The target is a YruB family glutaredoxin.

Target sequence: MQHPKIQIYTTPSCPWCKKAKSYFRELGIDFKEIDVSKDQKAAEELVRKTHQMGVPVIQIGNQYVIGFDKNKIERLLGIN

Starting minibinder sequence: MSIEELKKEAKRLLKKKNRKEKLEAYKELQGMKERLMDSGDDSDENQEKYNAIMEFSKVLYERIMRSKD

Backbone model:
Amino acid sequence: MQHPKIQIYTTPSCPWCKKAKSYFRELGIDFKEIDVSKDQKAAEELVRKTHQMGVPVIQIGNQYVIGFDKNKIERLLGIN
Amino acid sequence: MSIEELKKEAKRLLKKKNRKEKLEAYKELQGMKERLMDSGDDSDENQEKYNAIMEFSKVLYERIMRSKD
């Protein structure tokens, strides 16, 4: 099954980043984890795209979901 | 702090007019966010509060970017 590109912007101390990763694993959906504490370019992109510095941010294709918002993620993925 | 109390406080912070006060308000929002993260309480209620702070931070950040003074 093909799905859009999924990246999760995280930090090591973020409990809701952990929940977001677990959610995608339970669905069997592959994702790339981007640790913004170790990647300044990724941190800058996060701010440029979302206008804020917090994590998690879930990128689905060209869309960025601020925070672990399960309802919004499911709408973007077409899941009920 | 309830989600309603958090929204009320964030609304107060969003009313700051000059750039210096907006930057101070932004720092205060980050402090609120850090306290939620450090609480160890990962309940759905606290997740909602955390997400709300990030959305308010976005709004304030955008206002700061537009502000010259």
């Amino acid at each position: 099954m093909q799905h859009p590109k999924i990246q999760i912007y995280t930090t090591p101390s973020c409990p809701w980043c952990k929940k977001a990763k677990s959610y995608f694993r339970e669905l069997g959906i592959d994702f790339k984890e981007i640790d913004v504490s170790k990647d300044q370019k990724a941190a800058e992109e996060l701010v440029r795209k979302t206008h804020q510095m917090g994590v998690p941010v879930i990128q689905i294709g060209n869309q960025y979901v601020i925070g672990f918002d399960k309802n919004k993620i499911e709408r973007l993925l077409g899941i009920n | 702090m309830s989600i309603e109390e958090l929204k009320k406080e964030a609304k107060r912070l969003l009313k700051k007019k000059n750039r210096k006060e907006k930057l101070e308000a932004y720092k205060e929002l980050q402090g609120m966010k850090e306290r939620l993260m450090d609480s160890g309480d990962d309940s759905d209620e606290n997740q909602e509060k955390y997400n709300a702070i990030m959305e308010f931070s976005k709004v304030l950040y955008e206002r700061i970017m537009r502000s010259k003074d």

All structures here are computed, and every verdict on binding comes from a predicted score for the interface, not from a measurement.

Problem: What happens when the binder takes Gln47Met and Met65Leu, both in its third helix?

Solution: The pair is predicted to improve binding and becomes the baseline. Like the glutamine, Met47 lies against the target's Trp16 and Phe68, and greasy methionine plausibly suits these rings better. Binder positions 47 and 51 both lose hydrogen bonds to the Phe68 backbone, but the binder's Tyr26 reaches target Met53 and its Asp42 gains a backbone hydrogen bond with Trp16. Position 65 has no steady contact before or after, though neither swap can be credited alone.

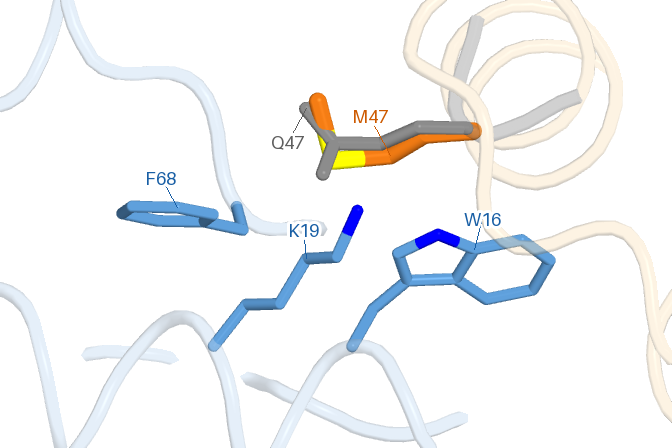
Gln47Met beside Trp16, Lys19 and Phe68, with the old side chain gray, the new one orange and target residues blue. Each close-up shows one of several predicted models, with close polar atoms joined by dashes; a bond that most other predictions lack is treated as absent in the text.

Problem: How do Val59Ile and Glu62Arg, in the same helix, affect the baseline?

Solution: This candidate is inferior by the score and is dropped. Glu62 hydrogen-bonds to the target's His51, whereas arginine only rests against it, and the binder's Lys58 loses touch with that histidine. Position 59 stays off the interface, so losing the acidic partner for His51 is the likelier cause.

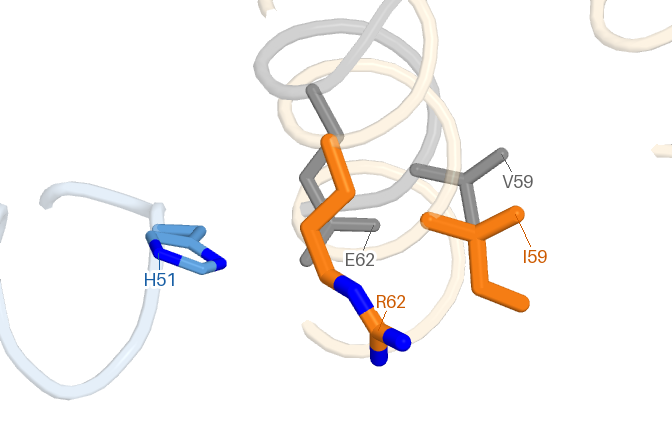
Glu62Arg and Val59Ile, shown with target His51.

Problem: What comes of combining Lys33Leu in the second helix with Met47Val, Met54His and Lys58Ser in the third?

Solution: Together they are predicted to impair binding severely, and the baseline stands. The model cannot place the binder reliably, so there are no new contacts to read. In the baseline, Met47 covers the target's Trp16 and Phe68, Met54 nestles among Gln52, Gly54, Val55 and Ile66, Lys58 lies along His51 and Gln52, and Lys33 grazes Met53 and Gly54. With so much changed, no single swap can be blamed.

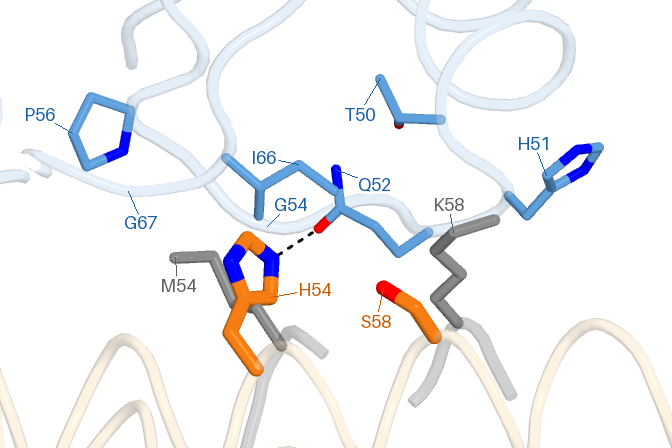
Met54His and Lys58Ser, with target residues including His51, Gln52, Gly54 and Ile66.

Problem: How does the binder fare with Leu36Phe in the second helix and Lys58Arg in the third?

Solution: The score rates it inferior, so neither swap is kept. Phe36 only brushes the target's Trp16, as leucine does. Arg58 keeps Gln52 but trades His51 for Ile66, while the binder's Lys33 and Met37 gain contact with Gly54 and Trp16, respectively. The contacts offer no clear reason for the decline.

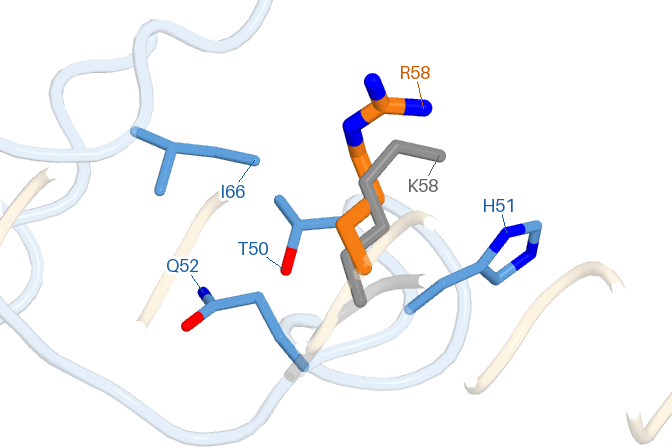
Lys58Arg near the target's Thr50, His51, Gln52 and Ile66.

Problem: What is the effect of Leu36Ala together with Tyr61Ser?

Solution: These swaps are predicted to impair binding and are set aside. Position 36 remains marginal to the target's Trp16. In the third helix, Tyr61 spans target Val47 and His51; serine stays by His51 and hydrogen-bonds to its backbone, but no longer reaches Val47. The binder also loses the Asp42 bond to Trp16 and the Lys58 contact with His51. The new hydrogen bond may be poor compensation for a broad ring.

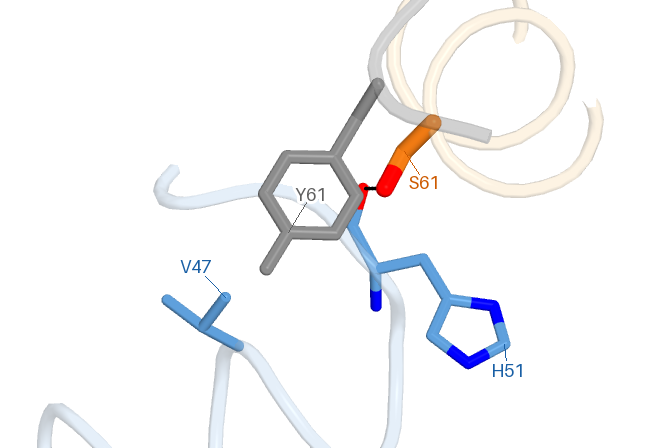
Tyr61Ser beside target Val47 and His51.

Problem: What does Met54Phe do on its own?

Solution: It is far inferior by the score, and Met54 stays. The methionine fits against the target's Gln52, Gly54, Val55 and Ile66, but phenylalanine yields no trustworthy model of the complex. Both are hydrophobic, so shape probably matters: a flexible chain can follow a surface that a rigid ring cannot.

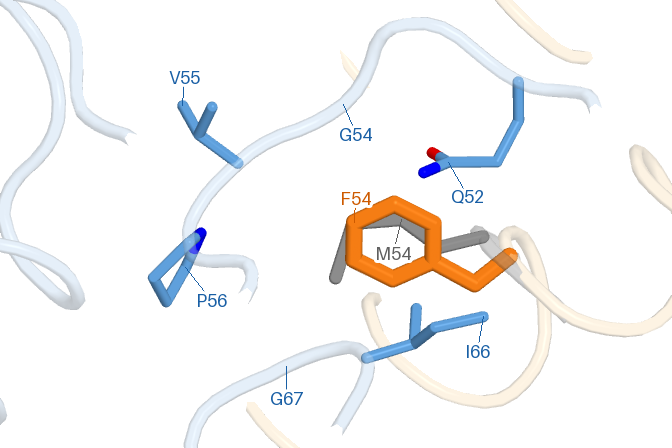
Met54Phe among target residues including Gln52, Gly54, Val55 and Ile66.

Problem: What follows from Lys33Arg in the second helix?

Solution: Arginine is predicted to improve binding, and this candidate becomes the baseline. Lysine only skims the target's Met53 and Gly54, whereas Arg33 settles against Gly54. Glycine leaves the backbone exposed, which may suit arginine's flat guanidinium group. The gain comes even though the binder's Lys58 slips away from His51.

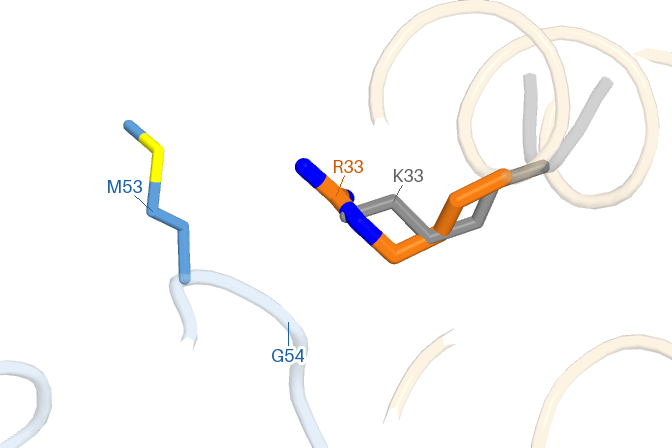
Lys33Arg next to the target's Met53 and Gly54.

Problem: How do Met54Tyr and Glu62Arg compare with this baseline?

Solution: The candidate is far inferior by the score and is discarded. No dependable bound arrangement emerges to replace the contacts of Met54 with target Gln52, Gly54 and Ile66, or the bond from Glu62 to His51. Both swaps may contribute, but the resemblance to Met54Phe suggests that a ring fits poorly at 54.

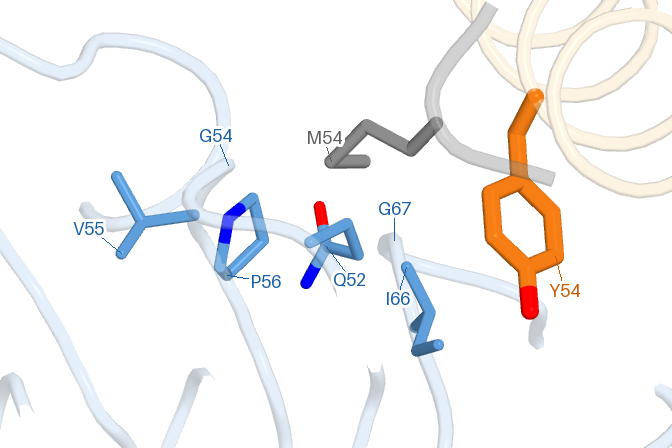
Met54Tyr, with target residues including Gln52, Gly54 and Ile66.

Problem: What happens with Met37Tyr in the second helix?

Solution: This swap is predicted to impair binding sharply and is not kept. Met37 rests on the target's Cys14 and Pro15. Tyrosine touches Ser13 and Cys14 and hydrogen-bonds to the Cys14 backbone, but leaves Pro15. The close nonpolar fit of methionine may be worth more than that bond.

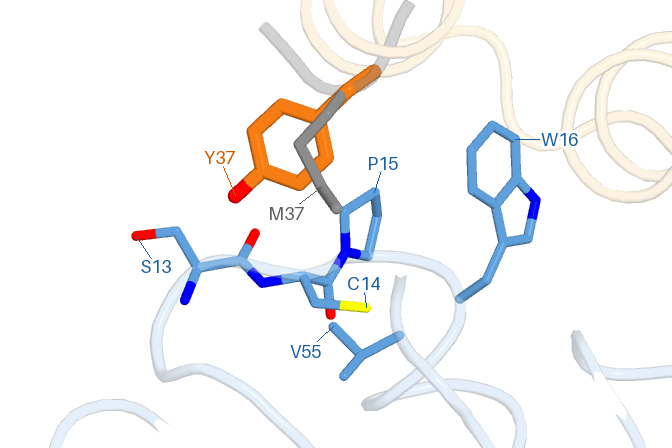
Met37Tyr near the target's Ser13, Cys14, Pro15 and Trp16.

Problem: How does Tyr26Trp, in the second helix, work alongside Tyr61Ser?

Solution: By the score the pair is far inferior, leaving the baseline unchanged. Trp26 meets the target's Met53, as tyrosine does, and Ser61 again gives up Val47 while bonding to the His51 backbone. The drop is larger than in the earlier serine candidate, so tryptophan's bulk may add a cost, although the contacts do not show one.

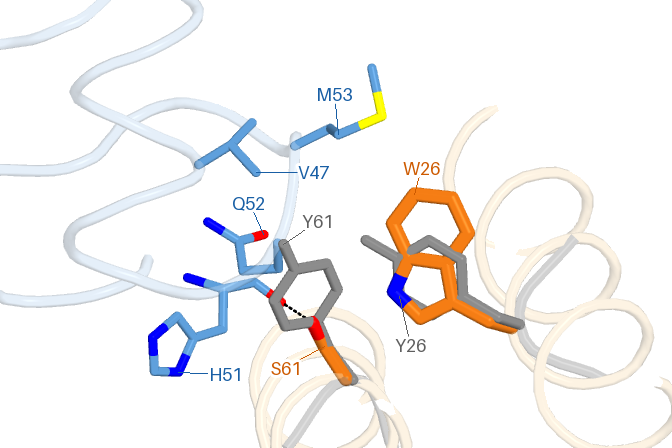
Tyr61Ser and Tyr26Trp, with target Val47, His51 and Met53.

Problem: What about Asn46Glu, in the third helix, paired with Tyr61Ser?

Solution: The combination is predicted to impair binding and is dropped. Position 46 stays against the target's Trp16, now carrying a charge. Ser61 makes the same exchange of Val47 contact for a His51 backbone bond, and the binder's Leu65 loses the contact it has with His51 in this baseline. Serine is never tested alone, but its repeated showing points to a need for the larger tyrosine.

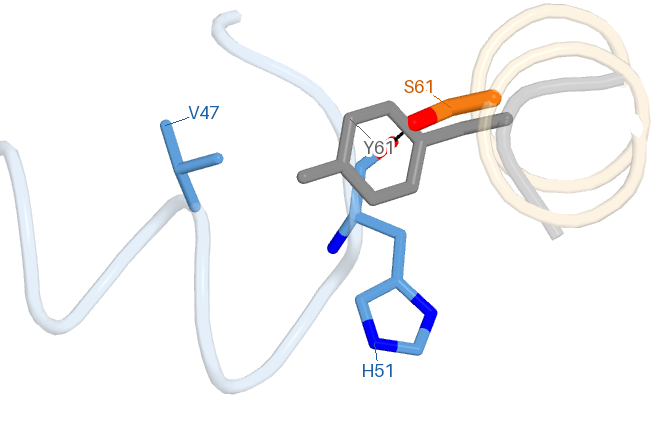
Tyr61Ser, shown with the target's Val47 and His51.

Problem: What does Tyr50Ser change in the third helix?

Solution: It makes the design inferior by the score, so Tyr50 stays. Tyrosine touches the target's Trp16 and Val55 and hydrogen-bonds to the Val55 backbone; serine keeps only Trp16. Other binder residues adjust: Arg33 leaves Gly54 to bond with the Val55 backbone, Met37 reaches Trp16 and Met54 reaches Val55, while Asp42 loses Pro15 and Asn46 loses Trp16. This reshuffling apparently cannot replace the ring.

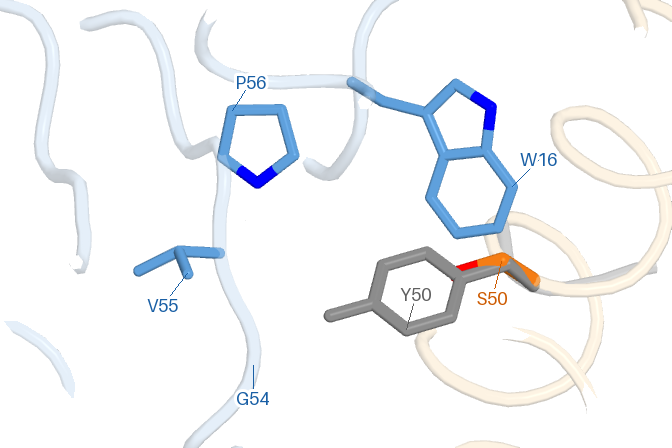
Tyr50Ser beside target Trp16, Gly54, Val55 and Pro56.

Problem: How do Tyr26Phe, Arg33Lys, Val59Ile and Leu65Met perform together?

Solution: The set is predicted to impair binding, and none of it carries forward. Phe26 preserves the contact with target Met53, and position 59 remains away from the target. Lys33 merely grazes Met53 and Gly54, Met65 lacks leucine's contact with His51, and the binder's Lys58 loses Ile66. Undoing Lys33Arg, which helps on its own, probably explains part of the loss.

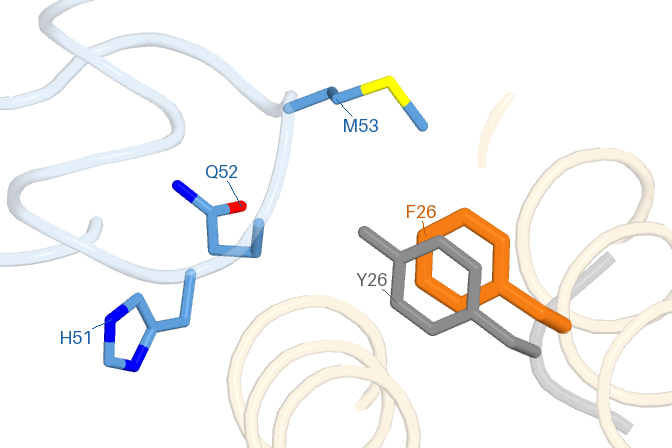
Tyr26Phe near the target's His51, Gln52 and Met53.

Problem: What is the result of Asn51Val in the third helix?

Solution: The score finds it inferior, and the baseline holds. Asn51 sits against the target's Gly67, whereas valine makes only glancing contact with Ile66 and Gly67. The binder's Met54 gains Val55, but a branched, nonpolar side chain seems less suited to this exposed loop backbone.

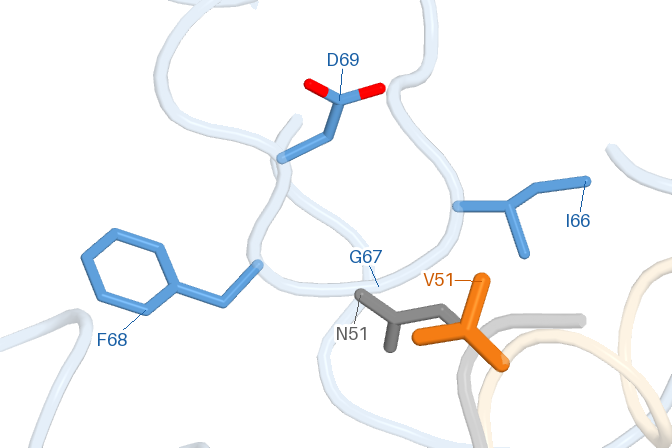
Asn51Val, with target Ile66, Gly67, Phe68 and Asp69.

Problem: How does the binder respond to Tyr50Val?

Solution: Valine is predicted to impair binding greatly and is not kept. Like serine, it retains the target's Trp16 but loses both the contact and the hydrogen bond with Val55. The binder's Met54 picks up Val55, while Met37 loses Pro15. Hydrophobicity alone seems insufficient here, and valine's poor helix-forming tendency may deepen the loss.

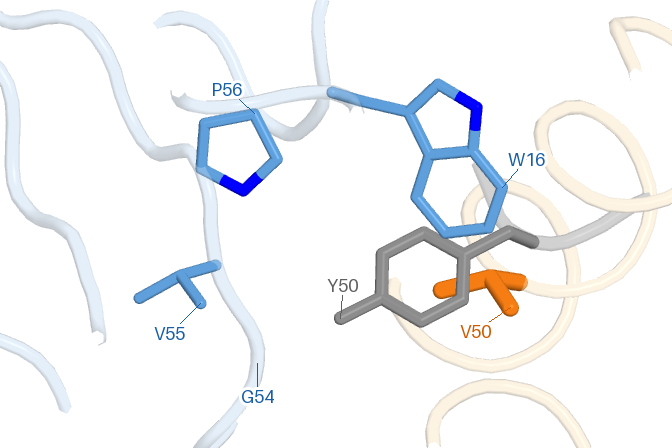
Tyr50Val near the target's Trp16, Gly54, Val55 and Pro56.

Problem: What do Leu23Lys and Tyr26Phe in the second helix do together with Tyr50His and Glu55Gln in the third?

Solution: This candidate is superior by the score and becomes the baseline. Position 23 has no steady contact either way, Phe26 keeps the target's Met53, and Gln55 only brushes Ile66, which the glutamate lies against. His50 keeps Trp16 but gives up Val55 and its hydrogen bond. Meanwhile the binder's Met37 gains Trp16, and Met54 gains Val55 and Gly67. Histidine may preserve a useful ring while letting the methionines settle closer, but no swap is isolated.

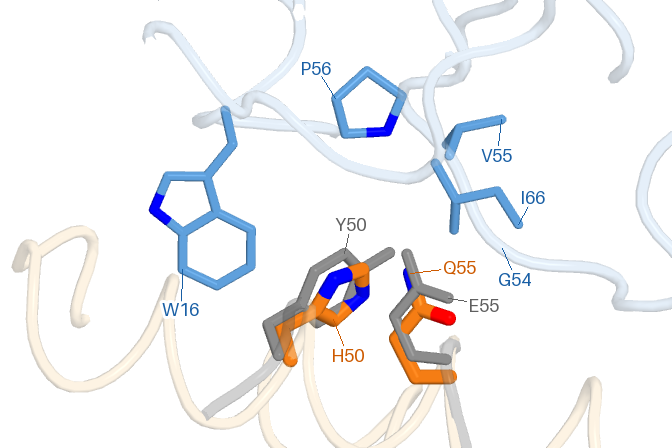
Tyr50His and Glu55Gln, with target residues including Trp16, Val55 and Ile66.

That candidate is the best overall, far superior to the start by the score, with a confidently predicted interface. It carries Leu23Lys, Tyr26Phe, Lys33Arg, Gln47Met, Tyr50His, Glu55Gln and Met65Leu.

Final sequence: MSIEELKKEAKRLLKKKNRKEKKEAFKELQGMRERLMDSGDDSDENMEKHNAIMQFSKVLYERILRSKD

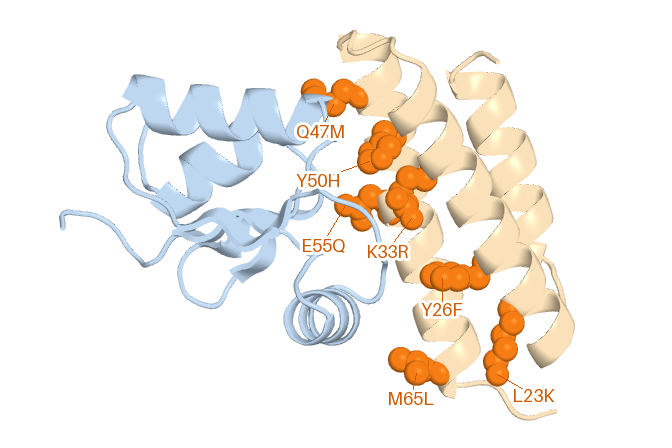
The whole final complex, with the target pale blue, the binder pale orange and side chains that differ from the start as orange spheres.

For this target, the predictions favor flexible, nonpolar side chains at the heart of the binder's interface: Met54 against the target's Gln52, Gly54, Val55, Ile66 and Gly67, Met37 against Cys14, Pro15 and Trp16, and Met47 against Trp16 and Phe68. A ring at binder position 50 and Asn46 also flank Trp16, while Asp42 in the binder's loop makes backbone hydrogen bonds with Trp16 and Lys19.

Along the target's His51 loop, they favor Arg33 at Gly54, phenylalanine or tyrosine at 26 against Met53, and Lys58 by Gln52. Tyr61 covers Val47 and His51, and Glu62 hydrogen-bonds to His51, with Leu65 alongside.

In the binder, they disfavor aromatic rings at 54, tyrosine at 37, serine or valine at 50 and valine at 51. Serine at 61, arginine at 58 or 62 and tryptophan at 26 also look unfavorable, though they appear only with other swaps. In these models, a new hydrogen bond does not appear to repay the loss of a well-fitted side chain.